Target, a DUF433 domain-containing protein: MTTNRIEINPDVMLGKPVIRGTRLPVELLLRKLSEDATEADLLDAYPRLTRADIQAALAYAADTLAHETIVLQPA

Starting binder, a 121-residue nanobody (VHH): EVQLVESGGGVVQPGGSLRLSCAASGFRFDLSILSWVRQAPGKGPEWVSYIITAFDYERYADSVKGRFTISRDNSKNTLYLQMNSLRPEDTALYYCAKPEYLGGKHVHVFSSQGTLVTVSS

Backbone model:
Amino acid sequence: MTTNRIEINPDVMLGKPVIRGTRLPVELLLRKLSEDATEADLLDAYPRLTRADIQAALAYAADTLAHETIVLQPA
Amino acid sequence: EVQLVESGGGVVQPGGSLRLSCAASGFRFDLSILSWVRQAPGKGPEWVSYIITAFDYERYADSVKGRFTISRDNSKNTLYLQMNSLRPEDTALYYCAKPEYLGGKHVHVFSSQGTLVTVSS
């Protein structure tokens, strides 16, 4: 497992990576951050979410990007 | 809009050092994933390193571990790559990039032409 905070379960969100115990997809968290959500915004919006969960989700996403075929996209 | 502007490239001899900088704007720097990606002549892009700017959490490609150090200064919205013990195979165009999930795929978003590092005698 990449971390003990990220769950991949085919019965949860069609197997998308979620934060354990929340059903919150890692992809949704990344989208909120892309929309300028702060750490405080996320923790307020999702009461079961912790700072460590945010770190684990970001690390999971970053590791995935680092180990997959690199696609460069112009801004 | 996202802007990432690299600088600090140049020509150095093998064993030399360079420090790359990346000035960032247009997004929340203090809670981001930021990466360095390089592209050697005639090759596809290669991931070098990433950092998660709110945490002391960084990772490196095996080819650069122990030689390169990624860091940032959140007060200046600036990402750095300290490159030591440079080798000819490190010769590449280096991009500062923001990993994103766009159009159903994971991409490294860049906004400028990169900074060229040439390692040769």
């Amino acid at each position: 497992m990449t971390t003990n905070r990220i769950e991949i379960n085919p019965d949860v969100m069609l197997g998308k990576p979620v934060i354990r115990g929340t059903r919150l997809p890692v992809e949704l968290l990344l989208r909120k951050l892309s929309e300028d959500a702060t750490e405080a915004d996320l923790l307020d919006a999702y009461p079961r979410l912790t700072r460590a969960d945010i770190q684990a989700a970001l690390a999971y996403a970053a590791d995935t990007l680092a180990h997959e075929t690199i696609v460069l996209q112009p801004a | 809009e996202v802007q990432l502007v690299e600088s600090g490239g140049g020509v150095v001899q093998p064993g030399g050092s360079l420090r790359l900088s990346c000035a960032a704007s247009g997004f929340r720097f203090d809670l981001s994933i930021l990466s360095w990606v390089r592209q050697a002549p005639g090759k596809g892009p290669e991931w070098v390193s990433y950092i998660i700017t709110a945490f002391d959490y960084e990772r490196y490609a095996d080819s650069v571990k122990g030689r390169f150090t990624i860091s940032r200064d959140n007060s200046k919205n600036t990402l750095y790559l300290q490159m030591n013990s440079l080798r000819p195979e490190d010769t590449a165009l280096y991009y500062c990039a923001k990993p994103e999930y766009l159009g159903g795929k994971h991409v490294h978003v860049f906004s400028s032409q990169g900074t060229l590092v040439t390692v040769s005698s």

Residues are numbered sequentially along each chain, not by an antibody scheme. All structures and binding outcomes are predictions, with no experiment behind them.

The site spans a helical face of the target and its C-terminal strand. On the helical face, binder Ile33, Tyr50 and Ile52 cover a nonpolar patch formed by target Leu58, Ala59 and Ala62, while binder Phe55 lies against target Arg51 and Gln55. Along the strand, binder His108 and Phe110 make backbone hydrogen bonds with target Val71, Gln73 and Ala75. Each mutant is built on the running best, initially the starting binder, and compared with it.

## Mutant 1: F55H

Weaker binding to the target is computed for F55H. Binder Phe55 rests against target Arg51 and Gln55, whereas the histidine mutant cannot be placed reliably on the target. A smaller, more polar ring may be less suited to the aliphatic stems of these side chains. Phe55 is retained.

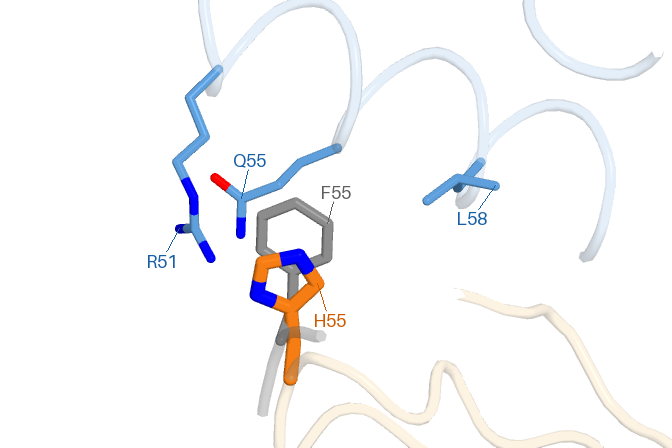
F55H beside target Arg51, Gln55 and Leu58, with the old side chain in gray, the new one in orange and target residues in blue. The close-ups each come from a single predicted structure, whose polar contacts are dashed; the text counts only contacts that most of the models share.

## Mutant 2: F55Y

Predicted binding after F55Y is, tentatively, unchanged. Tyrosine keeps the packing against target Arg51 and Gln55 and adds a hydrogen bond to target Glu39. The cost of desolvating the polar partners may offset that bond. The starting binder remains the running best.

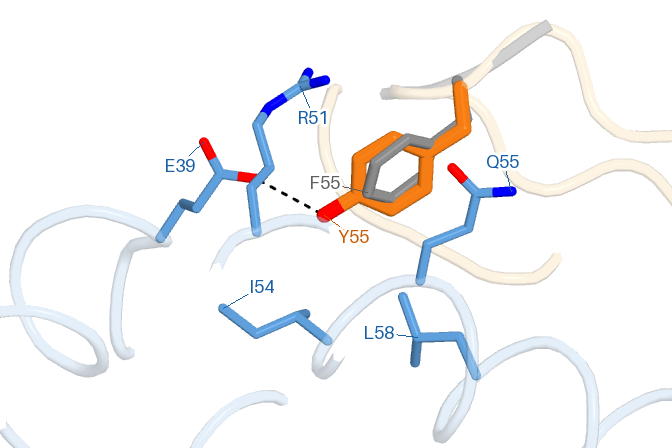
F55Y with target Glu39, Arg51 and Gln55.

## Mutant 3: I52L

Carrying I52L, the binder is expected to attach to the target more firmly. Both isomers contact target Leu58 and Ala59, but with leucine present, binder Phe55 also reaches target Ile54. Moving the side-chain branch away from the backbone may let this region settle more closely on the helix. I52L is carried forward.

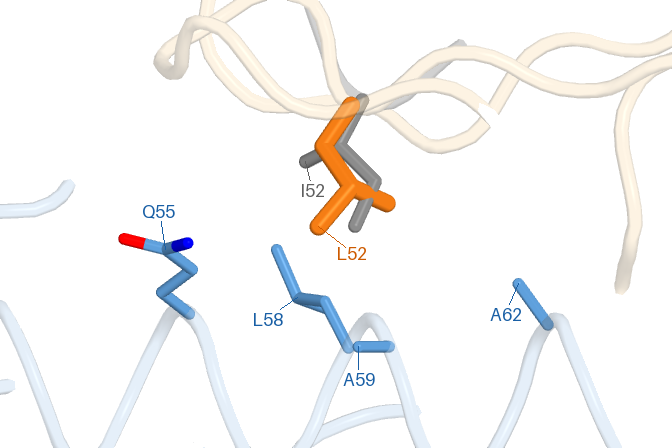
I52L with target Leu58, Ala59 and Ala62.

## Mutant 4: R28N

Once R28N is introduced, the binder is predicted to bind more tightly. Arginine leans on target Thr38, whereas asparagine forms a hydrogen bond to the backbone of target Ala37. Elsewhere, binder His108 loses contact with target Leu65. A short amide plausibly fits this target loop better than a long, flexible cation. R28N joins the running best.

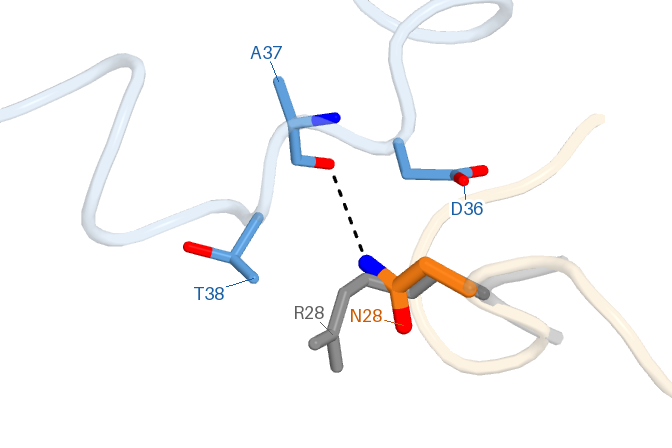
R28N with target Asp36, Ala37 and Thr38.

## Mutant 5: F55H, P99I, Y101D

Engineered into the running best, F55H, P99I and Y101D greatly loosen predicted binding. Beforehand, binder Phe55 contacts target Arg51, Ile54 and Gln55, binder Pro99 meets target Leu65, and binder Tyr101 meets target Arg31. The mutant yields no dependable bound arrangement. F55H, unfavorable alone in mutant 1, probably contributes, but the share of the other replacements is unresolved. None is kept.

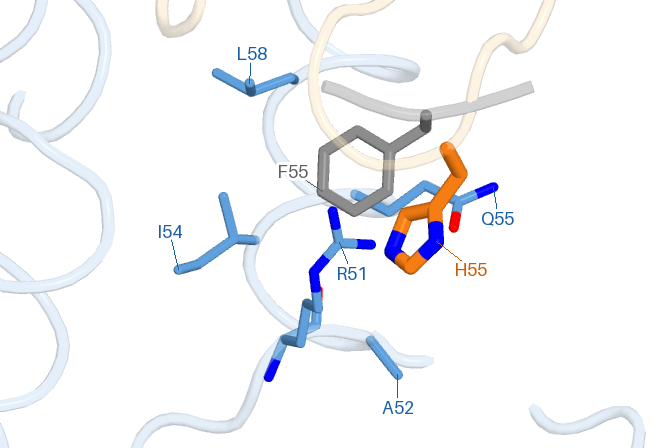
F55H near target Arg51, Ile54 and Gln55, with the mutant superimposed on the earlier design's pose.

## Mutant 6: G26N, E100N, H108W

With G26N, E100N and H108W, the binder's modelled grip on the target tightens. Binder Trp108 keeps the histidine's contact with target Ile70 and its backbone hydrogen bonds to target Val71 and Gln73, and also reaches target Leu65. Binder Asn100 only grazes target Ser34, to which glutamate makes a hydrogen bond, and position 26 stays marginal to target Asp36. The added nonpolar contact may help, although no single replacement can be credited. All three are carried forward.

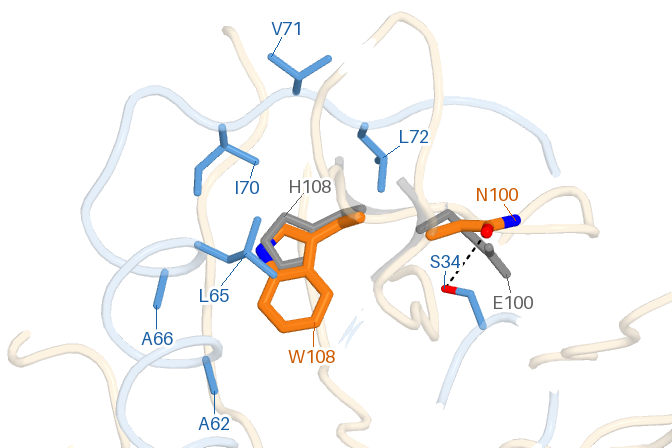
H108W and E100N with target Ser34, Leu65, Ile70 and Val71.

## Mutant 7: H106L

Essentially unaltered binding is computed for H106L. Leucine retains the contact with target Leu30 and adds one with target Leu65. Binder Tyr101 gains contact with target Glu27, while binder Leu31 parts from target Thr38. These shifts may roughly cancel, and the running best keeps His106.

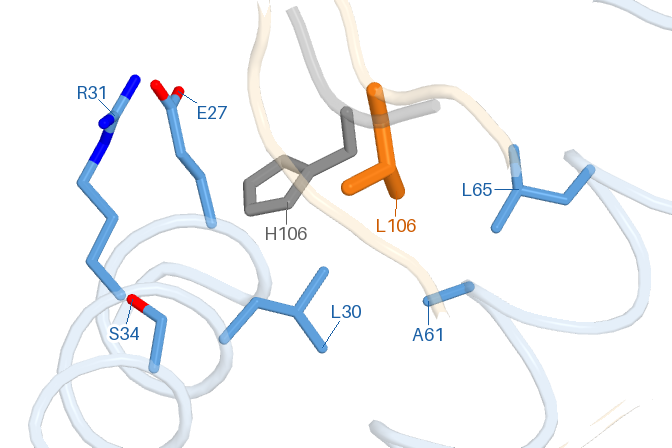
H106L with target Glu27, Leu30 and Leu65.

## Mutant 8: V107I

Binding after V107I is tentatively predicted to be unchanged. Either side chain lies against target Val71 and Gln73, so the extra carbon apparently finds little more to bury. Val107 stays.

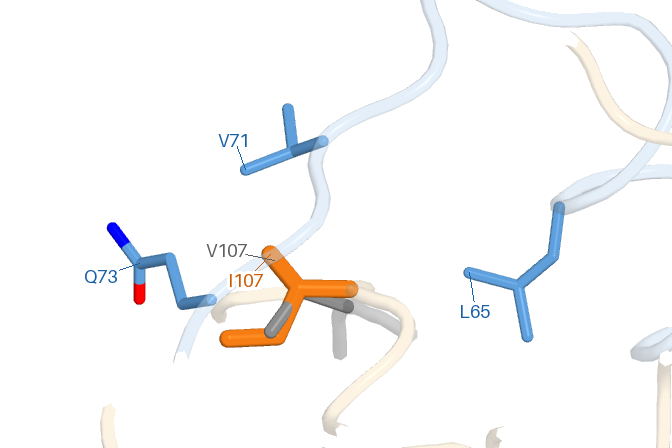
V107I with target Leu65, Val71 and Gln73.

## Mutant 9: F55Y

Carrying F55Y, the current binder is expected to attach with about equal firmness. Tyrosine again forms a hydrogen bond to target Glu39 and still touches target Gln55, but gives up the packing against target Arg51 and Ile54. The backbone hydrogen bond from binder Ala54 to target Arg51 also disappears. The new bond seems only to compensate for these losses, and Phe55 is retained.

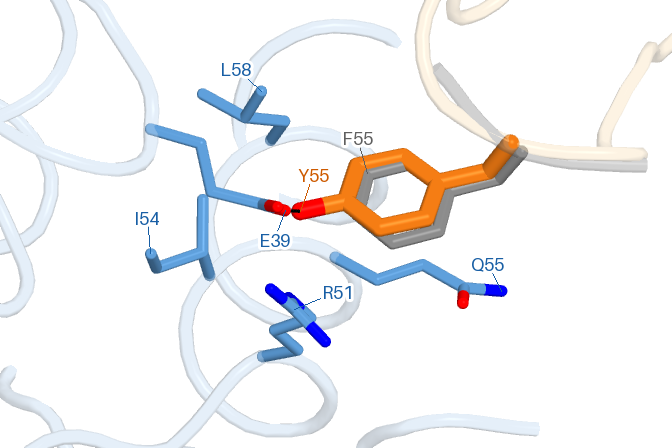
F55Y with target Glu39, Arg51, Ile54 and Gln55.

## Mutant 10: L31H, L52V, V109I

Once L31H, L52V and V109I are introduced, the binder is predicted to bind far more loosely. Binder Leu31 sits against target Leu33, Thr38 and Glu39, whereas histidine merely brushes Leu33 and Glu39. The shorter binder Val52 keeps target Leu58 but loses Ala59. The hydrogen bond between binder Asn28 and target Ala37 is lost, as are the links from binder Ala54 and Phe55 to target Arg51.

There are also gains: binder Ile109 touches target Gln73 as well as Ala75, and binder Ile33 and Tyr50 reach target Ala61 and Ala66, respectively. Poorer nonpolar packing at binder positions 31 and 52 may outweigh these, though the effects are not separated. The running best stands.

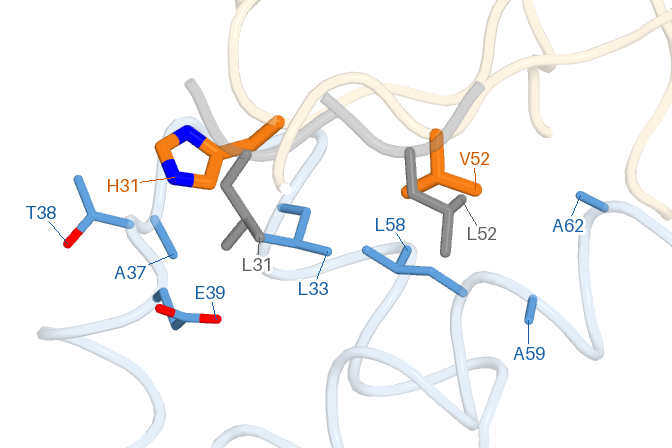
L31H and L52V with target Leu33, Thr38, Glu39, Leu58 and Ala59.

## Mutant 11: W108L

Engineered into the running best, W108L roughly preserves predicted binding. Leucine still meets target Leu65, but the contact with target Ile70 and the backbone hydrogen bonds to target Val71 and Gln73 are gone. Binder Val107 also loses target Gln73. The contacts do not explain why this costs so little, but the indole appears dispensable. The replacement is not carried forward.

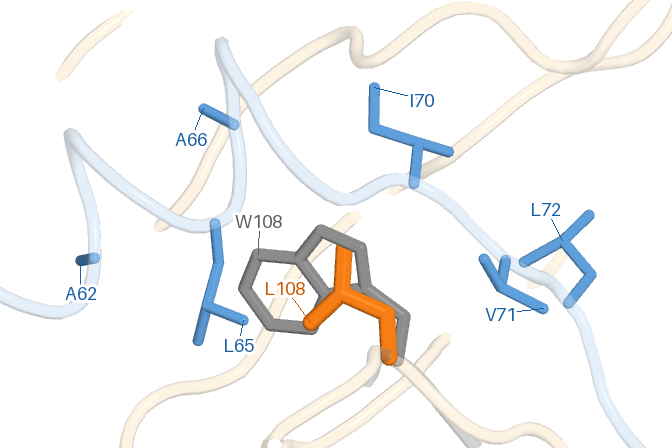
W108L with target Leu65, Ile70 and Val71.

## Mutant 12: N26G, N100E, F110L

With N26G, N100E and F110L, the binder's modelled grip loosens. The first two replacements restore starting residues at marginal positions: binder Gly26 skims target Asp36, and binder Glu100 has no stable partner. Binder Phe110 lies along target Leu72, Gln73 and Pro74, pairing its backbone with Gln73 and Ala75. Leucine instead contacts target Ile70 and Leu72 and pairs with Val71 and Gln73.

Binder Val37 and Tyr95 also lose target Leu72, and binder Trp47 loses target Ile70. This suggests that the target strand slips against the nanobody framework, although F110L is not tested alone. None of the replacements is kept.

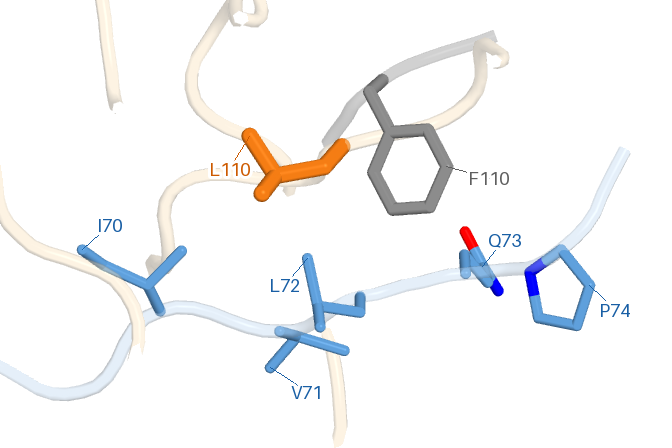
F110L with target residues Ile70 to Pro74.

## Mutant 13: L52N, N100Q, V107M

Much weaker binding is computed for L52N, N100Q and V107M together. In the running best, binder Leu52 covers target Leu58 and Ala59, binder Asn100 grazes target Ser34, and binder Val107 meets target Val71 and Gln73. No trustworthy complex emerges for the mutant. A polar amide on the nonpolar patch is a plausible cause, but L52N is not isolated here. All three are set aside.

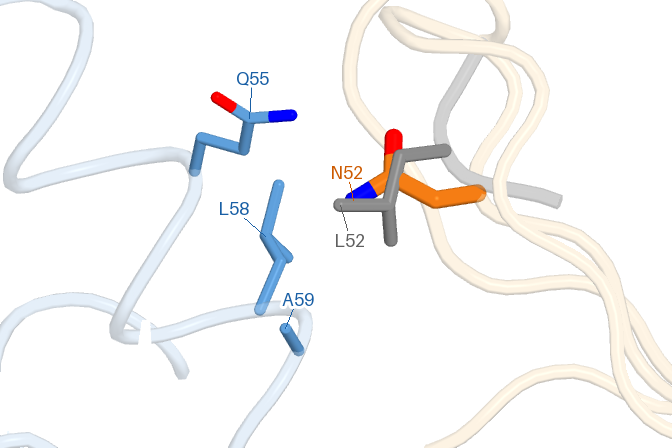
L52N with target Gln55, Leu58 and Ala59.

## Mutant 14: N26G, H106L, W108H

Predicted binding after N26G, H106L and W108H is, tentatively, improved. Binder position 106 trades target Leu30 for Thr64 and Leu65. Binder His108 rests against target Val71 and Gln73, without the tryptophan's backbone hydrogen bonds to them or its contacts with target Leu65 and Ile70. Binder Gly26 has no lasting contact, where asparagine skims target Asp36.

Elsewhere, binder Val37 switches from target Leu72 to Ile70, binder Trp47 switches from target Ile70 to Leu65, and binder Tyr50 also gains that leucine. Binder Val107 loses target Val71. Since H106L alone is neutral in mutant 7, the benefit may come from a joint repacking around target Leu65. All three replacements are carried forward.

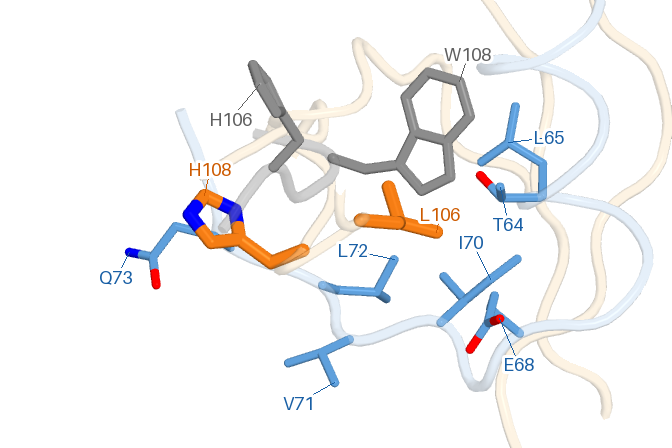
W108H and H106L with target Thr64, Leu65, Val71 and Gln73.

## Mutant 15: I33E

Carrying I33E, the binder is expected to attach far less firmly. Binder Ile33 lies against target Leu58 and Ala62, and with glutamate the position of the binder becomes uncertain. A carboxylate here would probably shed water without finding a compensating partner. Ile33 is retained.

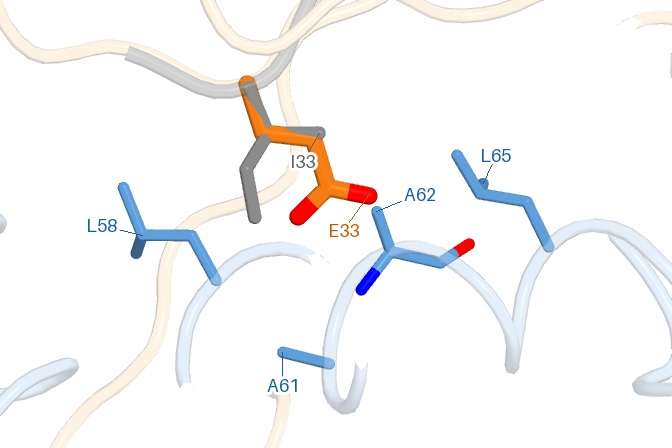
I33E near target Leu58, Ala61, Ala62 and Leu65, with the mutant overlaid on the earlier design's pose.

## Mutant 16: L52Q

Once L52Q is introduced, the binder is predicted to bind much more loosely. Leucine covers target Leu58 and Ala59, whereas the glutamine mutant has no well-defined binding mode. This single replacement supports the inference from mutant 13 that the patch tolerates a polar amide poorly. Leu52 stays.

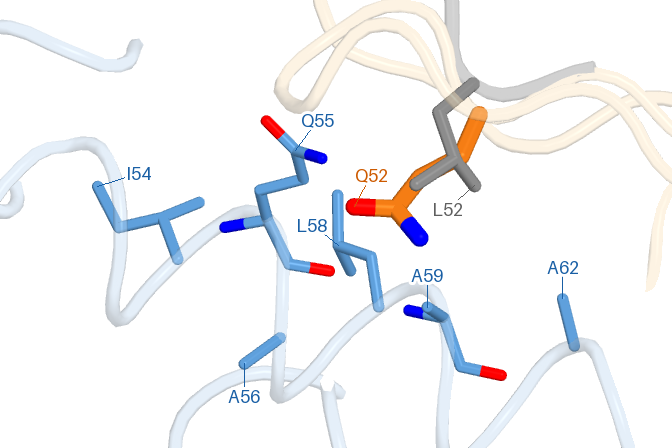
L52Q near target Gln55, Leu58 and Ala59, with the mutant placed in the earlier design's pose.

## Mutant 17: I33E, F55Y, F110R

Engineered into the running best, I33E, F55Y and F110R sharply loosen predicted binding. Beforehand, binder Ile33 contacts target Leu58 and Ala62, binder Phe55 contacts target Arg51, Ile54 and Gln55, and binder Phe110 contacts target Gln73. The mutant cannot be positioned with confidence. I33E could account for the loss, given its large effect alone and the neutrality of F55Y in earlier backgrounds; the effect of F110R is unknown. None is kept.

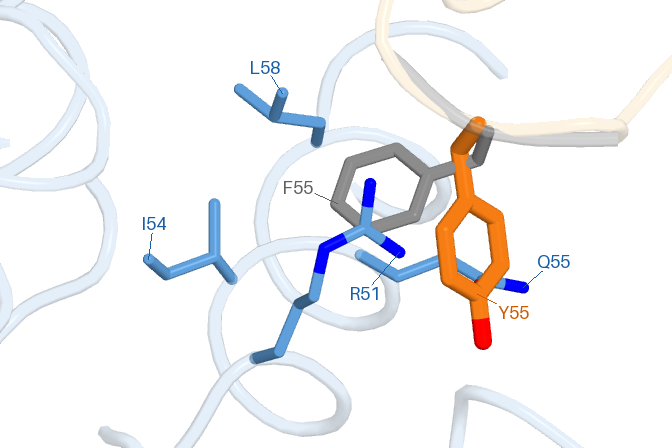
F55Y near target Arg51, Ile54 and Gln55, with the mutant superimposed on the earlier design's pose.

## Overall best design

The best design is mutant 14: EVQLVESGGGVVQPGGSLRLSCAASGFNFDLSILSWVRQAPGKGPEWVSYILTAFDYERYADSVKGRFTISRDNSKNTLYLQMNSLRPEDTALYYCAKPNYLGGKLVHVFSSQGTLVTVSS

It differs from the starting binder by R28N, I52L, E100N and H106L. Its predicted binding is far better, and its interface is modelled with confidence.

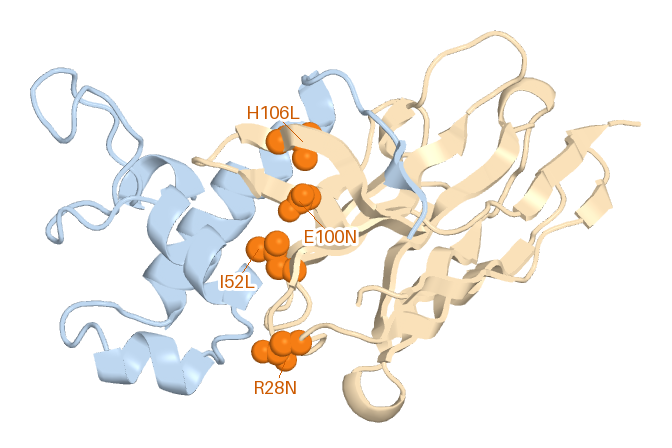
The final complex, with the target in pale blue, the binder in pale orange and side chains that differ from the start as orange spheres.

## What the target favors

The predictions most clearly favor aliphatic side chains over target Leu58, Ala59 and Ala62, supplied by binder Ile33 and Leu52. Leucine outperforms isoleucine at position 52, while glutamine there and glutamate at position 33 are strongly disfavored. Beside this patch, binder position 55 suits phenylalanine or tyrosine, but not histidine. Asparagine is preferred to arginine at binder position 28, where it reaches the backbone of target Ala37. Binder Leu31 seems worth keeping, although that evidence comes from a combined mutant.

Target Leu65 anchors a second cluster in the final model, with binder Trp47, Tyr50, Pro99 and Leu106. The target strand pairs with the backbone of binder Val109 and Ser111, and its Ile70 and Leu72 are covered by binder Val37, Pro45 and Tyr95. Binder positions 106 to 108 tolerate the single nonpolar replacements tried, whereas binder Phe110 is replaced only in unfavorable combinations and is safest retained. Overall, the predictions favor close nonpolar packing on the helix together with strand pairing, and argue against charged or polar side chains on the central patch.